Student: What surface does this nanobody cover on the bacterial helix-hairpin-helix domain-containing protein?

The target: MEEASGSEALVETRSGQAESEVANSSPRASSRRTSSRPPSRPVDLNVASSRQLQRLPGVGPAIAQRIVEGRPYAREEDLLRVRGIGPATLERLRPWVVVAH

The starting nanobody: QVQLVESGGGLVQAGGSLRLSCAASRRTDGIVYMAWFRQAPGKEREFVAKIHMRIDYTTYGDSVKGRFTISRDNAEYLVYLQMDSLKPEDTAVYYCAAYETQYGRPPYPFELYWGQGTQVTVSS

In silico complex, binder last:
């Protein structure tokens, strides 16, 4: 179980050390999730890179590309228009995505 | 580091209501969203709701939609979770979370910061 909390200076490289990012006292995202990936930081749907999007649960290269192509998003529910994202996947994504305005 | 302090947890009968509060310990320039999560015994932590700290934009997890309302104080340092029509399955430790971008703006990534949690117990 890993929960990271840490402040970062100019460079955002802090992540797993002093403490685990994996915020874990871990919201659910922790122990039942596939442990093959580190927990994701939240990302903005309208600006995150394809690589950042691919760290999200259920989002591989093809879905990430479709997310980028479908920009902009006004709300998280707009992700349902992306082929490959259904209601169950959207629910898994909500903690890790934002629409920053 | 921002510190988040939850309050308002307790024991309530099914069908009842409870209001949780969360206060952030410092100026929130970089905090763009605040949120509530919950964790029941033996289960993973579950998203409940989040609110944008500057505009009227909220999202909810499916299990609480229509029963819970997230809101914020005009002072921008407090967030509330109004929980109505409570059910025993809402019993959990409720955690406040803050979504902070390090320079107060995109495209910088968000960090997620957590409070220590407050227990809510809903009896039959």
């Amino acid at each position: 179980m890993e929960e990271a909390s840490g402040s970062e200076a100019l460079v955002e490289t802090r992540s797993g050390q002093a403490e685990s990012e994996v915020a874990n006292s871990s919201p659910r995202a922790s122990s039942r999730r596939t442990s093959s990936r580190p927990p994701s930081r939240p990302v903005d749907l309208n600006v995150a890179s394809s690589r950042q999007l691919q760290r999200l649960p259920g989002v591989g290269p093809a879905i990430a590309q479709r997310i980028v192509e479908g920009r902009p998003y006004a709300r998280e529910e707009d992700l349902l228009r992306v082929r490959g994202i259904g209601p169950a996947t959207l629910e898994r994504l909500r903690p890790w995505v934002v629409v920053a305005h | 580091q921002v510190q988040l302090v939850e309050s308002g947890g307790g024991l309530v009968q099914a069908g009842g209501s409870l209001r949780l509060s969360c206060a952030a310990s410092r100026r929130t320039d970089g905090i763009v969203y605040m949120a509530w999560f919950r964790q029941a015994p033996g289960k993973e932590r579950e998203f409940v709701a989040k609110i944008h700290m500057r505009i009227d934009y909220t999202t909810y997890g499916d299990s609480v939609k229509g029963r819970f309302t997230i809101s914020r104080d005009n002072a921008e340092y407090l967030v509330y979770l109004q929980m109505d029509s409570l059910k025993p399955e809402d019993t959990a430790v409720y955690y406040c979370a803050a979504y902070e971008t390090q320079y107060g703006r995109p495209p910088y990534p968000f960090e997620l910061y957590w409070g220590q949690g407050t227990q809510v117990t809903v009896s039959s």

Tutor: It covers a hydrophobic patch, including target P42, P95, W96 and V98, bordered by charged residues such as R41 and E76. Numbering runs sequentially along each chain, without an antibody scheme. Every structure and effect here comes from a computer model's assessment of the interface, not from measurement.

Student: What does the first step, Y108G in the binder's CDR3, do?

Tutor: Predicted affinity is higher, so this becomes the reference, the design that subsequent mutations build on and are compared with. The tyrosine has no stable contact, and glycine only grazes target Q52. But the binder shifts: its P109 meets target R41, while its F110 gains a backbone hydrogen bond to target P42 and contact with V43. Glycine may let the loop settle closer.

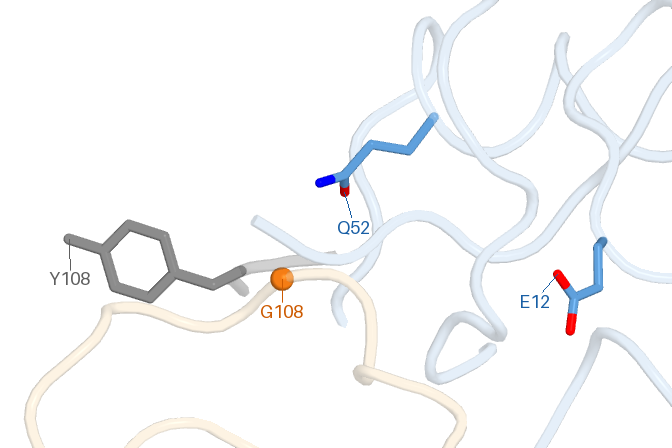
Y108G near target E12 and Q52, with the old side chain gray, the new one orange and target residues blue. Each close-up shows one of several predicted models, with close polar atoms joined by dashes; the description keeps to bonds found in a majority of the models.

Student: And Y57F/E111K, in CDR2 and CDR3?

Tutor: That comes out far behind in the prediction. Phenylalanine still rests against target R75 but lacks the hydroxyl that bonds to the E76 backbone. Lysine gives up the salt bridge to target R41, and the binder moves. Either loss could matter.

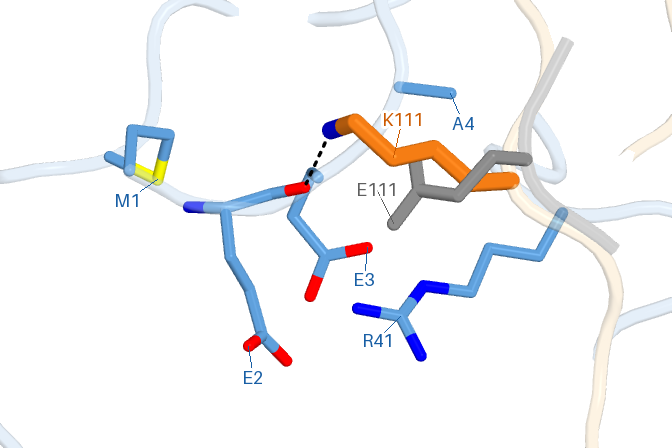
E111K with target E2 and R41.

Student: What about Y33K in CDR1?

Tutor: It is predicted to diminish binding greatly. Tyrosine lies against target V98 and V99 and hydrogen-bonds to the V99 backbone. With lysine, the binder cannot be placed reliably, so a poor fit for positive charge here is only an inference.

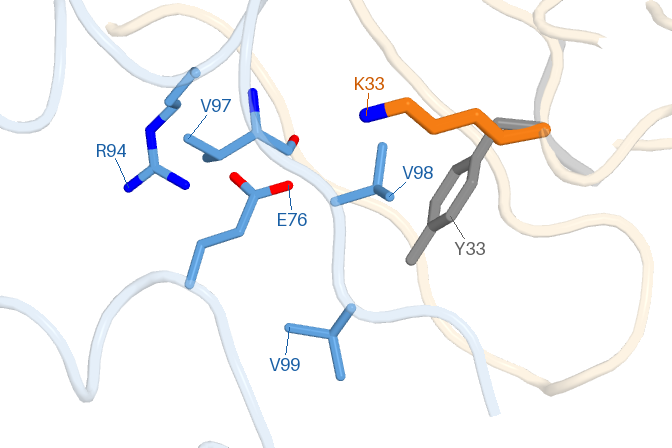
Y33K overlaid on the reference pose, with target E76, V98 and V99.

Student: How does Y33N/F110M fare?

Tutor: Predicted affinity is lower. Asparagine keeps target V98 but loses V99. Methionine, in CDR3, keeps target P42 and V98 but loses V43, D44 and the backbone bond to P42. Both replacements cover less surface than the rings, though their effects cannot be separated.

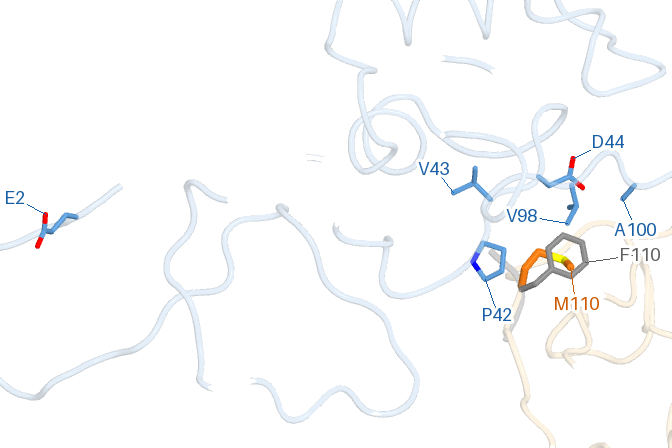
F110M among target P42, V43, D44 and V98.

Student: What happens with P107S/P109E in CDR3?

Tutor: The pair is predicted to boost binding and joins Y108G in the reference. Serine only brushes target V47, where proline sits snugly. At 109, glutamate keeps the contact with target R41 and adds salt bridges to R41 and R55 and a hydrogen bond to Q52. Binder G108 also gains a backbone bond to target D44. Charge pairing may help, as may freeing the loop from two rigid prolines.

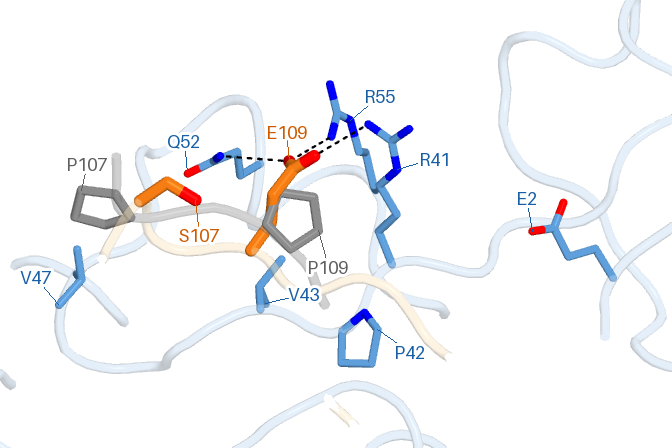
P107S/P109E with target R41, V47, Q52 and R55.

Student: And T101R/Y103G, in the same loop?

Tutor: Predicted affinity is about the same, so the reference stays. Neither original residue holds a lasting contact, and arginine merely skims target A100.

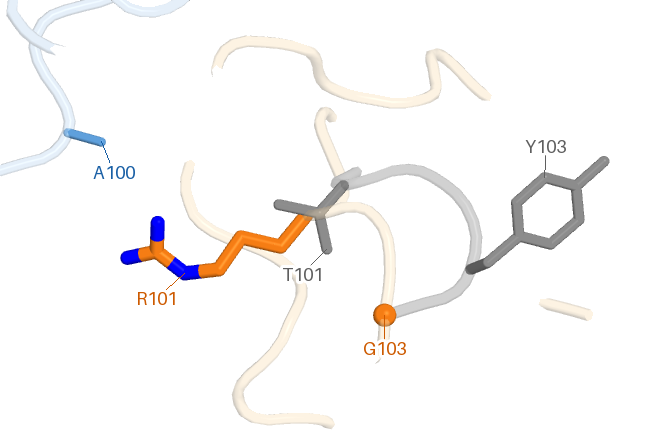
T101R/Y103G near target A100.

Student: What does Y99A do in CDR3?

Tutor: It is predicted to destabilize the complex severely. Tyrosine presses against target P42 and V98 and hydrogen-bonds to the P95 backbone, whereas alanine scarcely reaches P42. The binder shifts and its Y33 takes over the P42 and P95 contacts, apparently without compensating, while losing its own bond to target V99.

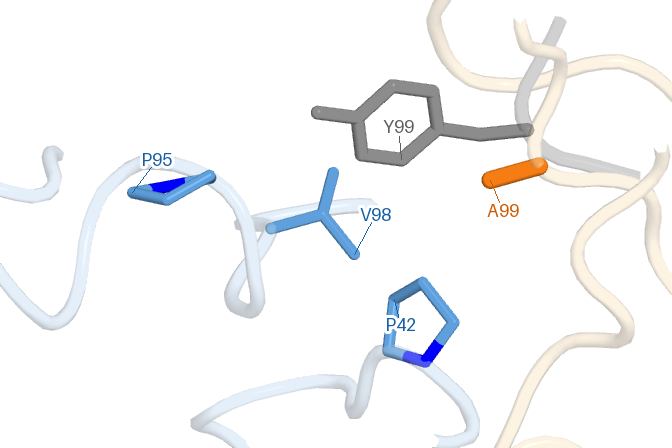
Y99A with target P42, P95 and V98.

Student: How about Q102I, also in CDR3?

Tutor: It comes out level in the prediction and is not kept. Isoleucine makes fuller contact with target R41 than glutamine does, so added contact alone need not bring a gain.

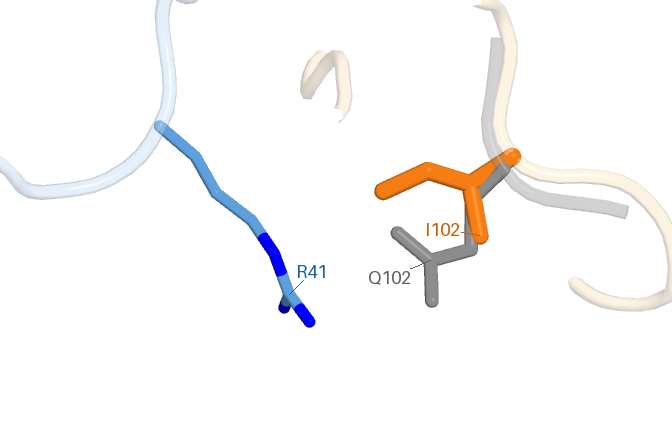
Q102I beside target R41.

Student: And T28S in CDR1?

Tutor: Predicted binding is essentially unchanged, and the reference stands. Neither side chain engages the target consistently.

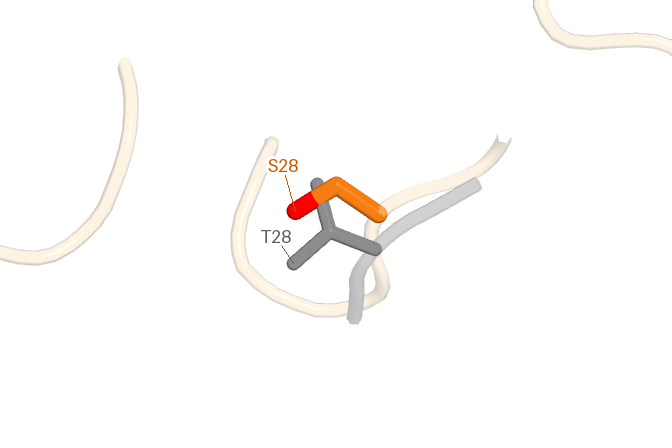
T28S, with no target residue near enough to draw.

Student: What comes of H52N/E109R?

Tutor: It comes out behind in the prediction. In CDR2, histidine and asparagine both just graze the target's C-terminal end. Arginine at 109 forfeits the salt bridges and brings positive charge close to target R41. Repulsion is a plausible cause, although H52N may contribute.

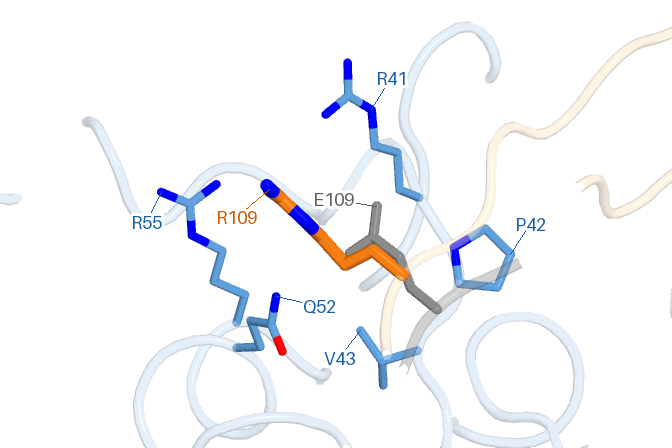
E109R with target R41, Q52 and R55.

Student: And Y99D/F110W?

Tutor: Predicted affinity is much lower, and no dependable pose emerges. In the reference, both rings cover target P42 and V98. Aspartate would put a charge on that nonpolar surface and tryptophan might crowd it, but neither explanation is isolated.

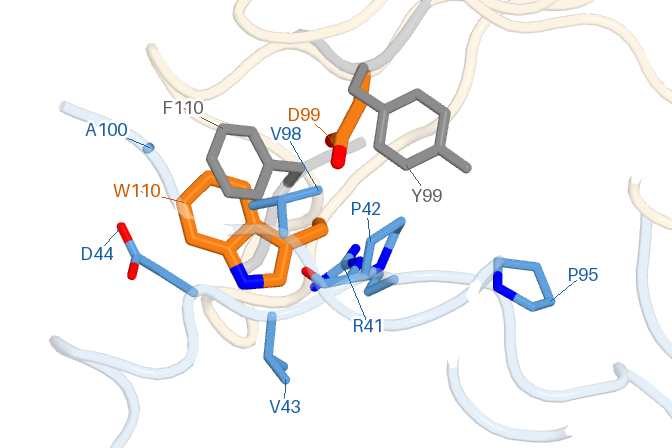
Y99D/F110W overlaid on the reference pose, with target P42, P95 and V98.

Student: Where does S107K/E109V land?

Tutor: About even in the prediction, so it is not adopted. Lysine, like serine, makes only glancing contact. Valine leans on target R41 and Q52 in a shifted pose, without the salt bridges. Those bridges therefore seem dispensable, at least in this pairing, which cautions against crediting them alone for the earlier gain.

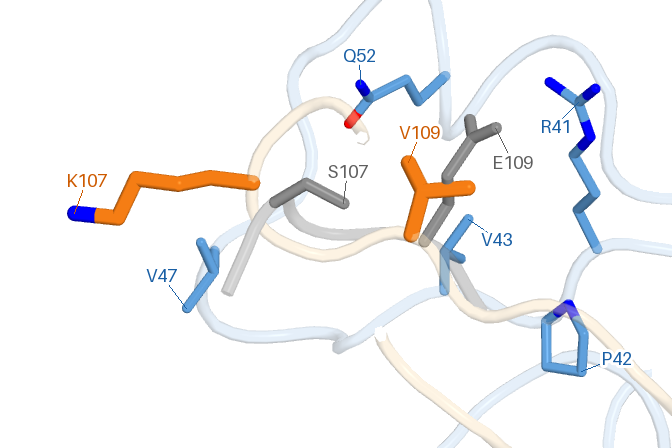
S107K/E109V with target R41, V47 and Q52, the old binder overlaid on the new pose.

Student: What is the effect of Y33E?

Tutor: Predicted affinity hardly moves, and the reference keeps tyrosine. Glutamate retains contact with target V98 but loses the V99 bond and sits near the like-charged E76. The contacts do not explain this tolerance, but evidently the ring is not required.

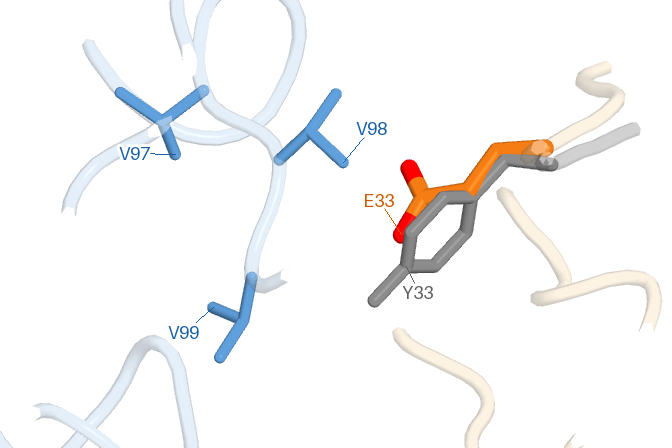
Y33E beside target V97, V98 and V99.

Student: And R105Y in CDR3?

Tutor: This step is predicted to leave binding much as it is, and is not carried forward. Arginine has no regular partner, while tyrosine reaches target R41 to no clear benefit.

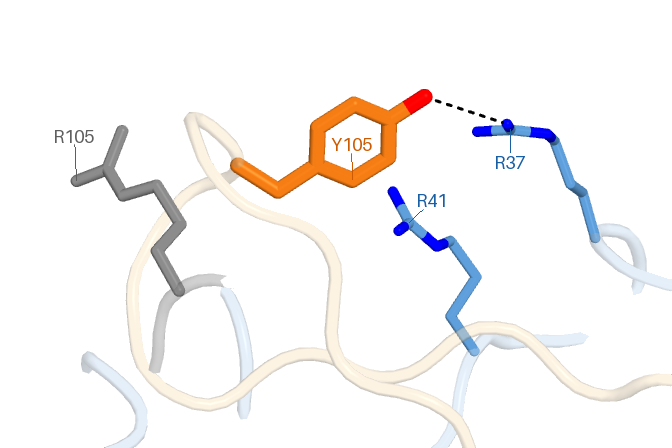
R105Y with target R37 and R41, the old binder overlaid on the new pose.

Student: How does Y99I compare?

Tutor: It is predicted to diminish binding sharply. Isoleucine still contacts target P42 and V98, but the P95 hydrogen bond disappears, and binder L112 loses target W96. Hydrophobicity alone seems insufficient: the tyrosine's shape, its hydroxyl or both probably matter.

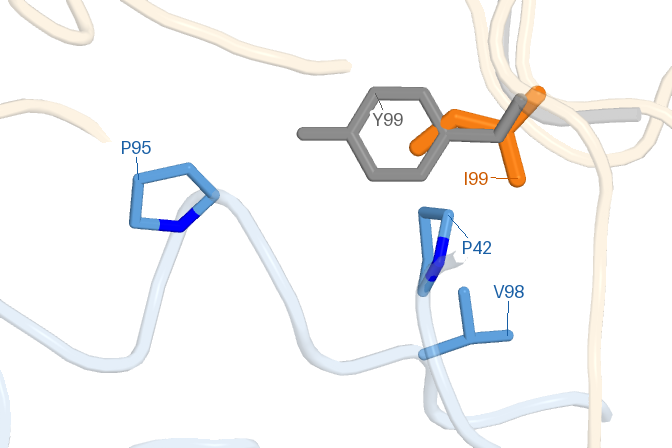
Y99I with target P42, P95 and V98.

Student: What about T59K/G108V?

Tutor: It falls far behind in the prediction, with no trustworthy placement of the binder. In the reference, the CDR2 threonine touches target E76, and the glycine bonds backbone to backbone with target D44. A larger side chain might not fit at either spot.

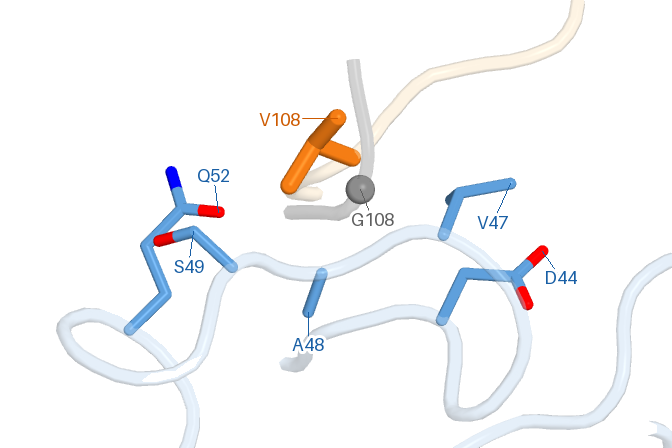
G108V with target D44, V47 and Q52.

Student: And Y33L/K50S?

Tutor: The pair is predicted to destabilize the complex greatly, leaving the pose uncertain. K50, in the binder's CDR2, forms a salt bridge with target E76 and hydrogen bonds to the R94 and V97 backbones. Serine is uncharged and probably too short to substitute. Leucine also lacks the hydroxyl that bonds to target V99, so the cause may be shared.

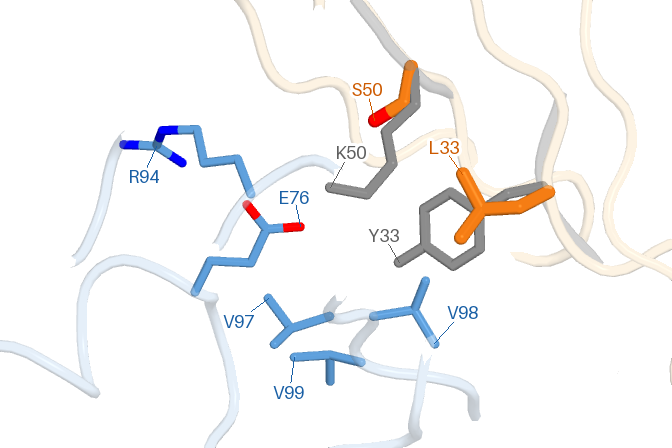
Y33L/K50S overlaid on the reference pose, with target E76, R94, V97 and V99.

Student: Which design is best overall?

Tutor: Y108G/P107S/P109E, which has higher predicted affinity than the start and a confidently modelled interface.

Its sequence: QVQLVESGGGLVQAGGSLRLSCAASRRTDGIVYMAWFRQAPGKEREFVAKIHMRIDYTTYGDSVKGRFTISRDNAEYLVYLQMDSLKPEDTAVYYCAAYETQYGRPSGEFELYWGQGTQVTVSS

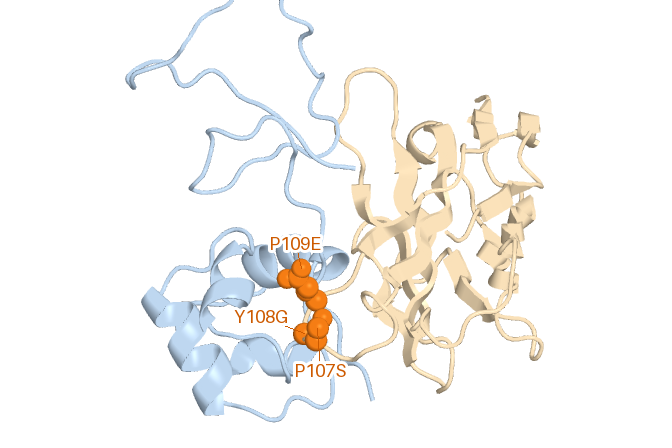
The final complex, with the target pale blue, the binder pale orange and side chains that differ from the start as orange spheres.

Student: So what does this target want from a binder?

Tutor: The predictions favor covering its hydrophobic patch while hydrogen-bonding to its exposed backbone. The clearest case is tyrosine at binder position 99. Binder F110 covers the same patch, while framework F37 and F47, which no step varies, rest on target P95.

Around the patch, they favor keeping binder K50 and Y57 by target E76, and binder E111 by target R41, though that evidence, like that for F110, comes from paired mutations. In CDR3, they favor glycine at 108 and replacing the flanking prolines, with glutamate or possibly valine at 109. Binder position 33 accepts tyrosine or glutamate.

They disfavor smaller side chains at 99, lysine at 33 and, less certainly, valine at 108 or positive charge at 109 and 111, which face the target's arginines.